Substitutions in an antibody Fv against a STAS/SEC14 domain protein

The target is a STAS/SEC14 domain-containing protein from Pseudomonadota: MAHSSIWETDGLYRKFSGDISGYEILQSNIELQGDARFKNIEYVINDFTDVTSHSVEVVHTEAYASTDQIVSHTKHRLKIALVVPQVEMLALAENYCELMKGQLFECDIFRSLEQARSWLER

The starting Fv is: VH: QVQLVESGGGSVQPGRSLRLSCEASGFTFSDSLMHWVRQPPGKGLEWVSSILDTGSKTAYADSVKGRFTISRDNARNSLYLQMNSLRLEDTAFYYCAKPGDSSGRSFLALNYWGQGTLVTVSS VL: QSVLTQPPSASGTPGQRVTISCSGSSSNLGGRGVYWYQQLPGTAPKLLIYRSDRRASGVPDRFSGSRSGTSASLAISGLRSEDEADYYCAAIEDPLTNAGVFGTGTKVTVL

Folding the sequences together gives this model.
Amino acid sequence: MAHSSIWETDGLYRKFSGDISGYEILQSNIELQGDARFKNIEYVINDFTDVTSHSVEVVHTEAYASTDQIVSHTKHRLKIALVVPQVEMLALAENYCELMKGQLFECDIFRSLEQARSWLER
Amino acid sequence: QVQLVESGGGSVQPGRSLRLSCEASGFTFSDSLMHWVRQPPGKGLEWVSSILDTGSKTAYADSVKGRFTISRDNARNSLYLQMNSLRLEDTAFYYCAKPGDSSGRSFLALNYWGQGTLVTVSS
Amino acid sequence: QSVLTQPPSASGTPGQRVTISCSGSSSNLGGRGVYWYQQLPGTAPKLLIYRSDRRASGVPDRFSGSRSGTSASLAISGLRSEDEADYYCAAIEDPLTNAGVFGTGTKVTVL
């Protein structure tokens, strides 16, 4: 599995690396949403800095947004930061953030972890 | 300060070729994706082409696919548009443009534009 | 390639609210963000709105954007004479191929 998770005081840091698939991200989201700590965090950082290739498609981003919408009824507010230095992933990342409009989740996209943490004030 | 300066426009007959250049400064050119956008005189904007930061992937509007080639030289901070088999409908101002990072990272939030260079195709 | 359709013109008097529509399809606006550009005569376009409802830096809050389904809207409240310009929506046509598309454009006239 080409990702790791670190639970922080108020949030979760996920780092993806290598070749990632839409299934791998969906599986990780399901595991996250089922963790008892998830209801208490205020942010998630999804760090794609070390991703070298991917097979994520539009239907996968739609699946991520649909499952996040379901869990939003059990959580007050969550900031989602996407760290995406690879320009080839920007359009997909924007598509995900647009699908999140009108939910309890707030989503934005950054070049670096430093910029993401500044936005999160963490 | 970010600057984008287009050049290479001019008047040509149908079927001929032109090469446009966009010289960039004030930012790390090799970290930025780039776009060409055109506007026929008195008409609307038309997206033409994009190129990733490394040049590894390009995209084209259907109206220019197979005739135009976008390229970049990151050592020279230069973006190019090779326009072959030019047609009357290719007459337009051609802009190079790029997204910025000041309002979040985006593919098509084009914060910076050049002044444009005019290409006229007429017989 | 798809088309984003805008009304060719819109008008209002100073102080009024003007709304510009942008109509697309499921392949561009139906789950994708919209961008709005202002173009004053003889100048390059200026970004107003990105990702449907976020104002670019330095854009007054009287400009606002929204998207619902396959339609998007730009609203200009408190219309001023300097708002007389052409306005274009834009969207990502295909996030996998990195293609974009601009709308047909709307000329706003201040009466």
């Amino acid at each position: 599995m080409a990702h790791s998770s670190i639970w922080e005081t108020d949030g979760l840091y996920r780092k993806f690396s290598g070749d990632i698939s839409g299934y791998e991200i969906l599986q990780s989201n399901i595991e996250l949403q089922g963790d008892a700590r998830f209801k208490n965090i205020e942010y998630v950082i999804n760090d794609f800095t070390d991703v070298t290739s991917h097979s994520v498609e539009v239907v996968h981003t739609e699946a991520y947004a649909s499952t996040d919408q379901i869990v939003s009824h059990t959580k007050h507010r969550l900031k989602i930061a996407l760290v995406v230095p690879q320009v080839e992933m920007l359009a997909l990342a924007e598509n995900y953030c647009e699908l999140m409009k009108g939910q309890l989740f707030e989503c934005d996209i950054f070049r670096s972890l430093e910029q993401a943490r500044s936005w999160l004030e963490r | 300060q970010v600057q984008l300066v287009e050049s290479g426009g001019g008047s040509v007959q149908p079927g001929r070729s032109l090469r446009l250049s966009c010289e960039a400064s004030g930012f790390t050119f090799s970290d930025s994706l780039m776009h060409w956008v055109r506007q026929p005189p008195g008409k609307g904007l038309e997206w033409v082409s994009s190129i990733l930061d490394t040049g590894s992937k390009t995209a084209y509007a259907d109206s220019v696919k197979g005739r135009f080639t976008i390229s970049r030289d990151n050592a020279r901070n230069s973006l190019y548009l090779q326009m072959n088999s030019l047609r009357l409908e290719d007459t337009a101002f051609y802009y190079c443009a790029k997204p910025g990072d000041s309002s979040g990272r985006s593919f098509l939030a084009l914060n910076y534009w050049g002044q444009g260079t005019l290409v006229t195709v007429s017989s | 390639q798809s088309v984003l359709t805008q009304p060719p013109s819109a008008s209002g008097t100073p102080g009024q609210r003007v709304t510009i529509s942008c109509s697309g399809s499921s392949s561009n606006l139906g789950g994708r963000g919209v961008y709005w550009y202002q173009q004053l005569p003889g100048t390059a376009p200026k970004l107003l709105i990105y990702r449907s409802d976020r104002r670019a830096s330095g854009v007054p809050d009287r400009f606002s954007g929204s998207r619902s389904g396959t339609s998007a809207s730009l609203a200009i409240s408190g219309l001023r004479s300097e708002d007389e310009a052409d306005y274009y929506c834009a969207a990502i046509e295909d996030p996998l191929t990195n293609a974009g598309v601009f709308g047909t454009g709307t000329k706003v006239t201040v009466l």

Numbering runs sequentially along each chain. Antibody residues are marked VH or VL, and unmarked residues belong to the target. All structures and binding effects here are computed predictions, not experimental measurements.

The site centres on a helical stretch that presents nonpolar V87, L90, A91 and L92 along with acidic E88, E94 and E98. Beside it lie a strand, C107 to F110, and the basic loop residues K101 and R111. Each mutant is compared with the working design, the best so far, which is initially the starting Fv.

The first mutant combines VH L33F, VH D101H and VL R54K. VH L33 rests against V87, VH D101 forms a salt bridge with R111, and VL R54 pairs with D108 and hydrogen-bonds to the C107 backbone. The mutant scores far below the working design and cannot be placed reliably on the target. Removing one acid and shortening the reach of a base may disturb both salt bridges.

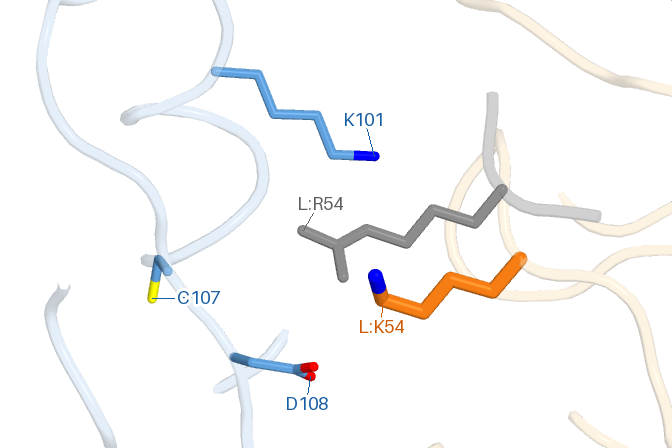
VL R54K near target K101, C107 and D108, with the old side chain gray, the new one orange and target residues blue. Each close-up shows one of several predicted models, with close polar atoms joined by dashes; the text goes by what most predictions agree on, which may be fewer bonds.

Next come VH D31Y, L52H and R105M. VH D31 grazes V87 and R111, and VH L52 contacts V87 and E88. VH R105, in CDR-H3, lies across P85, L90 and I109 to R111, hydrogen-bonding to the V84 and P85 backbone. The modelled interaction gets weaker. Methionine keeps most of the packing but lacks those side-chain hydrogen bonds, a possible cost, while the other two positions change little. VL R51 and I92 also lose contacts.

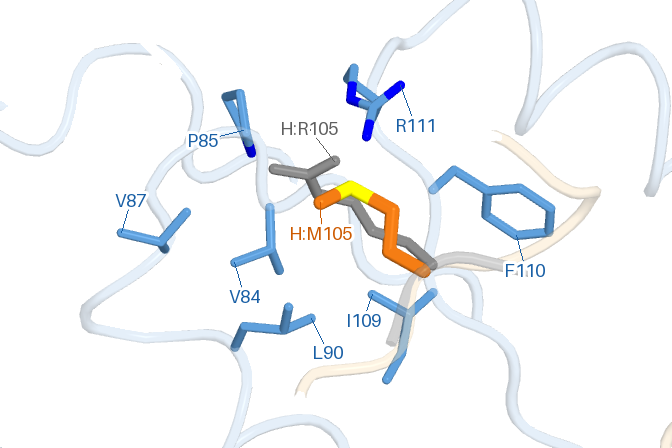
VH R105M among target V84, P85, L90 and I109 to R111.

VH L52H returns with VH S106Y, VL R32Q and VL R51G. VH S106 hydrogen-bonds to E94, VL R51 forms salt bridges with both E94 and D108, and VL R32 only skims the target. The set is predicted to diminish binding severely, leaving no dependable model of the complex. Glycine deletes a positive charge between two acids, and tyrosine may be too large for the serine's place.

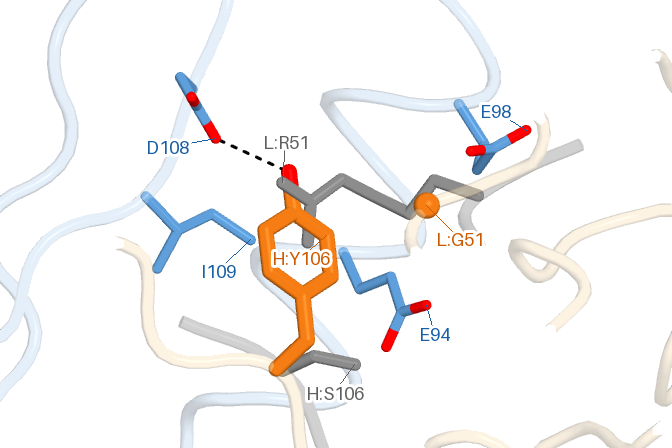
VL R51G and VH S106Y near target E94, E98, D108 and I109.

Another mutant carries VH D31N with VL G31S, R51I and R54P. The first two positions make marginal contact, while both arginines pair with D108. It scores far below the working design, with no trustworthy binding arrangement. Stripping CDR-L2 of both partners for D108 is a likely cause, and proline may also distort the loop.

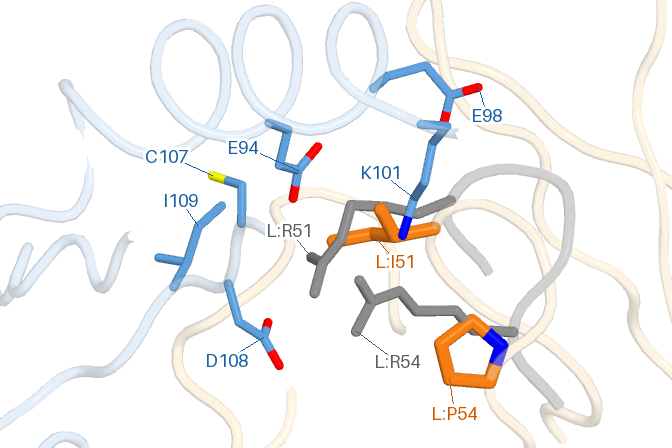
VL R51I and R54P near target E94, K101, C107 and D108.

VH D31I and S106A are then joined by VL Y35D and I92T. Besides the peripheral VH D31, these replace two hydrogen-bond partners of E94, VH S106 and VL Y35, and the VL I92 side chain that covers A91. They are predicted to destabilize the complex greatly, and its geometry becomes uncertain. E94 would lose both hydroxyl partners and gain a repelling aspartate.

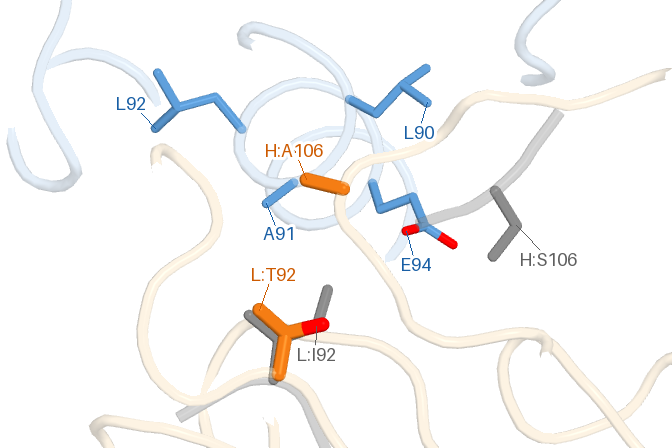
VH S106A and VL I92T near target L90, A91, L92 and E94, laid onto the earlier design's pose.

VL N98H changes a single CDR-L3 residue that only brushes E88 and A91. It is predicted to boost binding and enters the working design. Histidine leans against E88 and hydrogen-bonds to its backbone, so the larger polar ring probably closes a gap that asparagine leaves open.

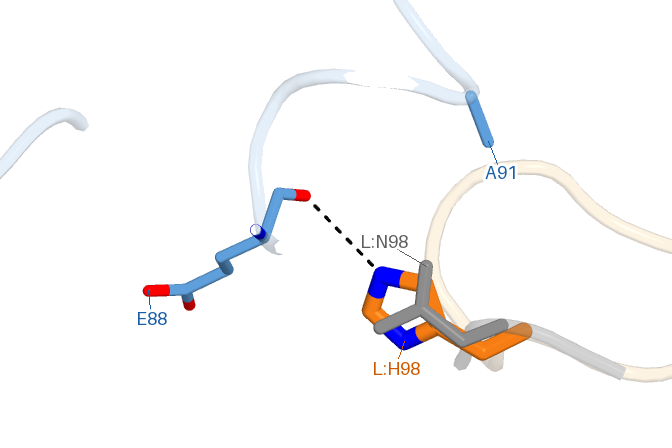
VL N98H beside target E88 and A91.

The next mutant has VH G104V, R105E and N111S with VL H98Y. VH G104 grazes D108 and I109, VH R105 lies along the strand, VL H98 holds E88, and VH N111 has no lasting contact. The modelled interaction weakens. Tyrosine preserves the histidine's contacts, but the glutamate has no steady contact, perhaps repelled by D108. Salt bridges from VH K57 to E88 and VH D101 to R111 also disappear.

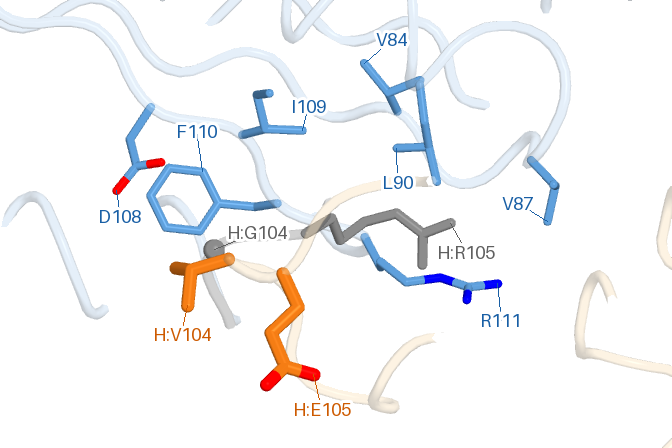
VH R105E and G104V near target L90 and D108 to R111.

VH D53F replaces a CDR-H2 aspartate that touches V87. On its own it scores far below the working design. Phenylalanine still meets V87, but the salt bridges from VH K57 to E88 and VL R51 to E94 are lost. The ring may displace its neighbours, or the aspartate may help organize the loop. A nonpolar partner evidently does not guarantee that a greasier side chain helps.

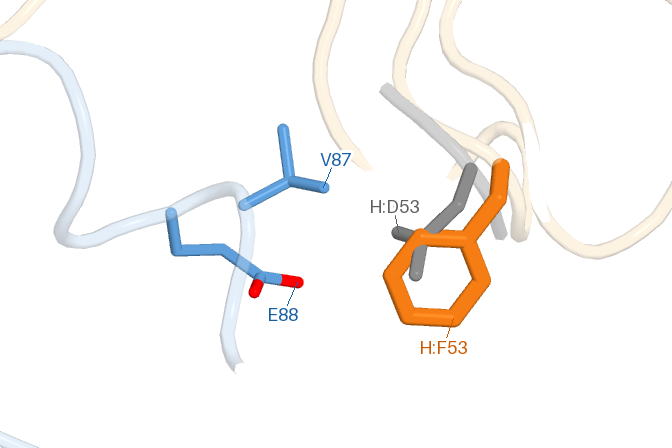
VH D53F beside target V87 and E88.

VH D53M, VL R51Y and VL I92D alter the residues facing V87, the E94 and D108 pair, and A91, respectively. A large drop in binding is predicted, with no reliable placement. The liabilities may add up: VH D53 is again replaced, two acids lose their arginine, and a charge lands against a methyl group.

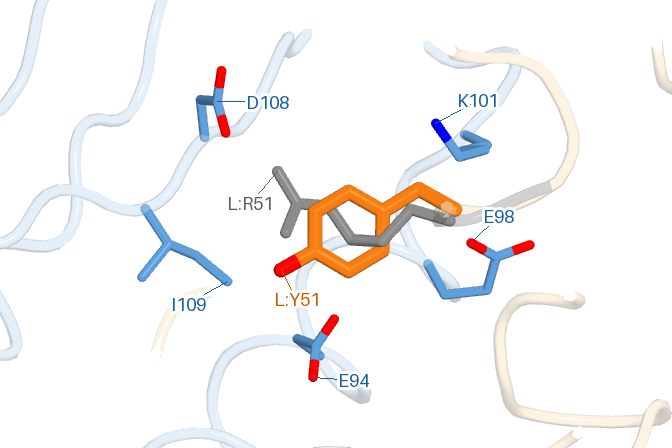
VL R51Y near target E94, D108 and I109, laid onto the earlier design's pose.

VH S106L comes with VL S52Y, P95M and L96W. The serines hydrogen-bond to E94 and E98, respectively, while VL P95 and L96 sit against the patch around V58 and L92. The complex is predicted to be strongly destabilized, and its structure is left unresolved. All four side chains grow, so crowding is plausible, as is a loss of CDR-L3 shape without its proline.

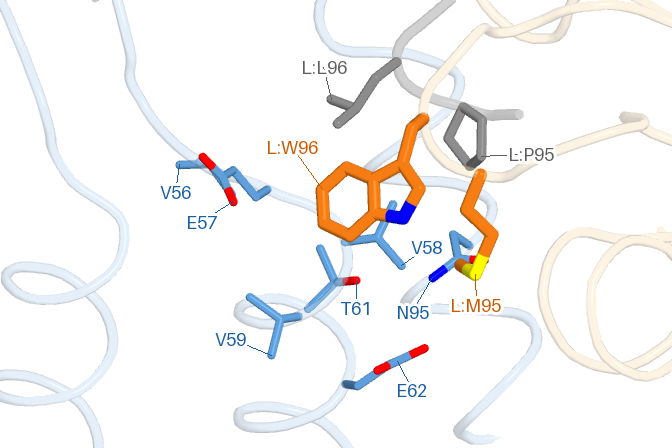
VL P95M and L96W near target V58, T61, E62 and N95, laid onto the earlier design's pose.

VH G104Y, VH R105F and VL S52L change the glycine skirting the strand, the arginine lying along it and the serine bonded to E98. The mutant scores about level with the working design and is not kept. Tyrosine finds no stable contact and leucine gives up the hydrogen bond, but phenylalanine settles against V87, L90 and R111. Aromatic packing may offset the lost polar contacts.

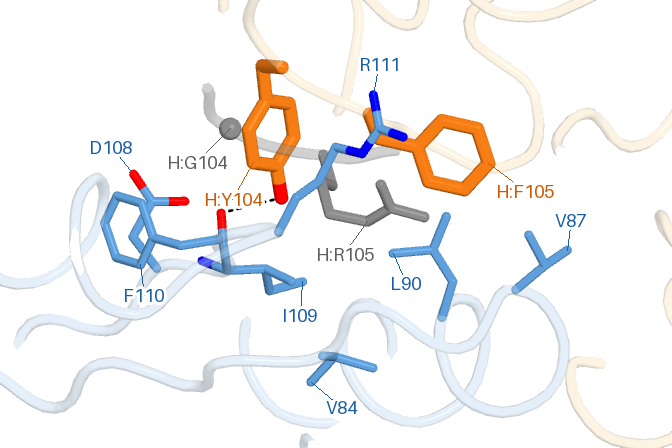
VH R105F and G104Y near target V87, L90 and D108 to R111.

VH S32D, S102D and N111D add acids at positions without steady target contact, alongside VL G33S, where glycine grazes E98. The modelled interaction gets stronger, and all four are carried forward. VH D32 forms a salt bridge with R111, VL S33 lightly touches E94 and E98, and VL G31 gains a backbone hydrogen bond to N95, though VL R51 loses its bridge to E94. The new charge pair may help, but no substitution is isolated.

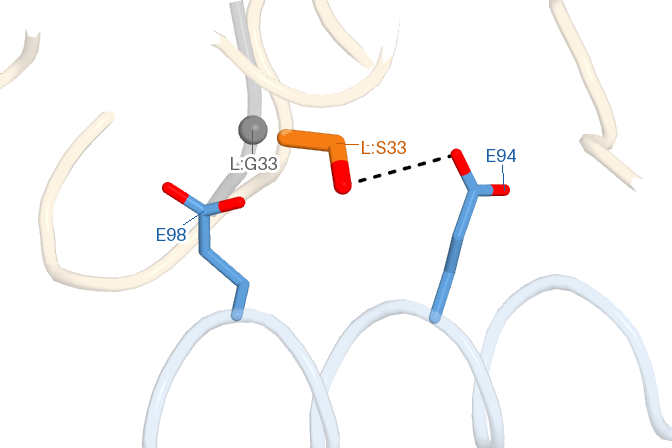
VL G33S beside target E94 and E98.

VH R105F reappears with VH L33I and VL R54Y. The old residues contact the strand and L90, V87, and D108, respectively. Predicted binding is essentially unchanged, and the working design stays. Isoleucine keeps V87, phenylalanine again meets V87, L90 and R111, and tyrosine trades the D108 salt bridge for a hydrogen bond to the C107 backbone. That bridge seems replaceable in this combination.

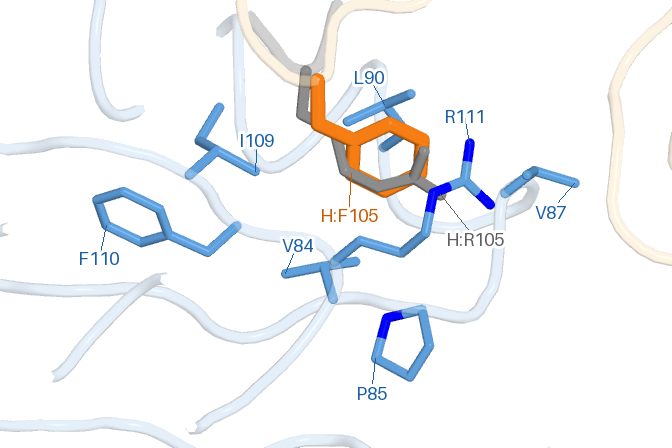
VH R105F near target V87, L90 and R111.

VH D31E, S56T and F107L are all conservative substitutions. VH D31 is peripheral, VH S56 has no steady contact, and VH F107 covers L90 and A91 while its backbone bonds to E94. Together they are predicted to diminish binding. Leucine keeps the same partners, so direct contacts explain little, although VH K57 loses E88 and VL P95 loses L92.

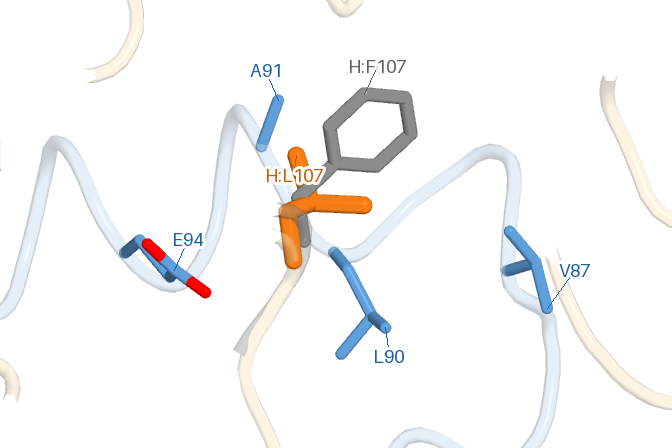
VH F107L near target L90, A91 and E94.

VH D31E is also tried with VH L33A and VL G100W. VH D31 skims V87 and R111, VH L33 rests on V87, and VL G100 has no lasting contact. This mutant scores above the working design and replaces it. None of the new side chains makes firm target contact, and VH D32 and D101 lose their bridges to R111. However, VH R105 now pairs with D108, VH F107 reaches R111 and VH L108 meets L90. The changes in bulk may act indirectly by reseating CDR-H3.

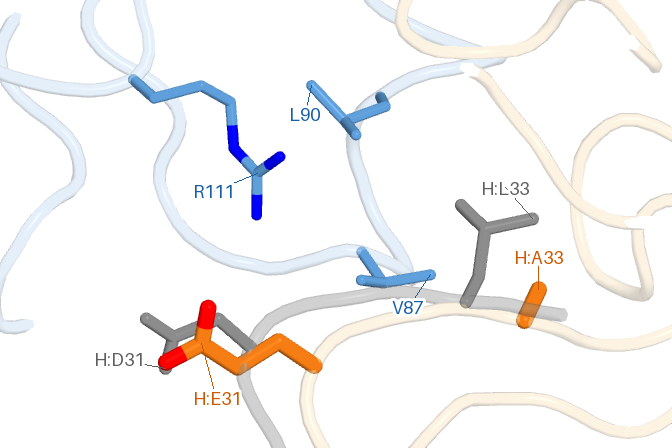
VH L33A and D31E near target V87, L90 and R111.

This is the best design overall, scoring far above the start with a confidently predicted interface. It carries VH D31E, S32D, L33A, S102D and N111D, and VL G33S, N98H and G100W: VH: QVQLVESGGGSVQPGRSLRLSCEASGFTFSEDAMHWVRQPPGKGLEWVSSILDTGSKTAYADSVKGRFTISRDNARNSLYLQMNSLRLEDTAFYYCAKPGDDSGRSFLALDYWGQGTLVTVSS VL: QSVLTQPPSASGTPGQRVTISCSGSSSNLGGRSVYWYQQLPGTAPKLLIYRSDRRASGVPDRFSGSRSGTSASLAISGLRSEDEADYYCAAIEDPLTHAWVFGTGTKVTVL

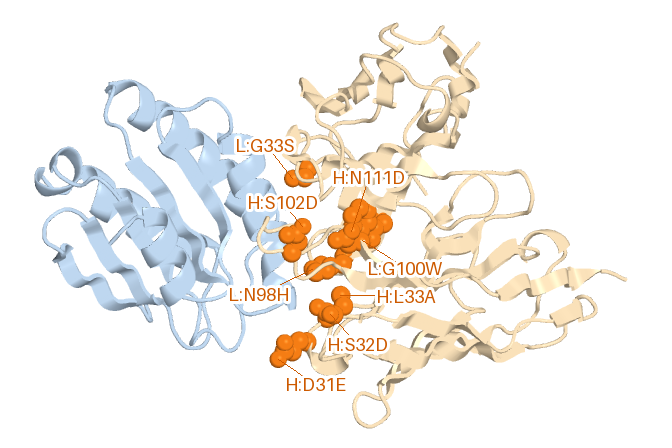
The final complex, with the target pale blue, the Fv pale orange and side chains that differ from the start as orange spheres.

For this target, the predictions favor nonpolar cover for V58 and L90 to L92, supplied by VH F107 and L108 and VL I92, P95 and L96. Around it they favor complementary charges: VH K57 for E88, VL R67 for E98, VL D53 for K101, and VL R51, VL R54 and VH R105 for D108. Hydroxyls at VL S33, Y35 and S52 suit E94 and E98, and histidine at VL 98 suits the backbone around V87 and E88. VH 105 appears to accept arginine or phenylalanine, and salt bridges to R111 seem dispensable.

The clearest substitution to avoid is VH D53F. The predictions also argue against replacing VL R51 or VH S106, putting an acid at VH 105 or opposite E94 or A91, and enlarging VL P95 and L96, though these warnings rest on combined substitutions whose individual effects remain uncertain.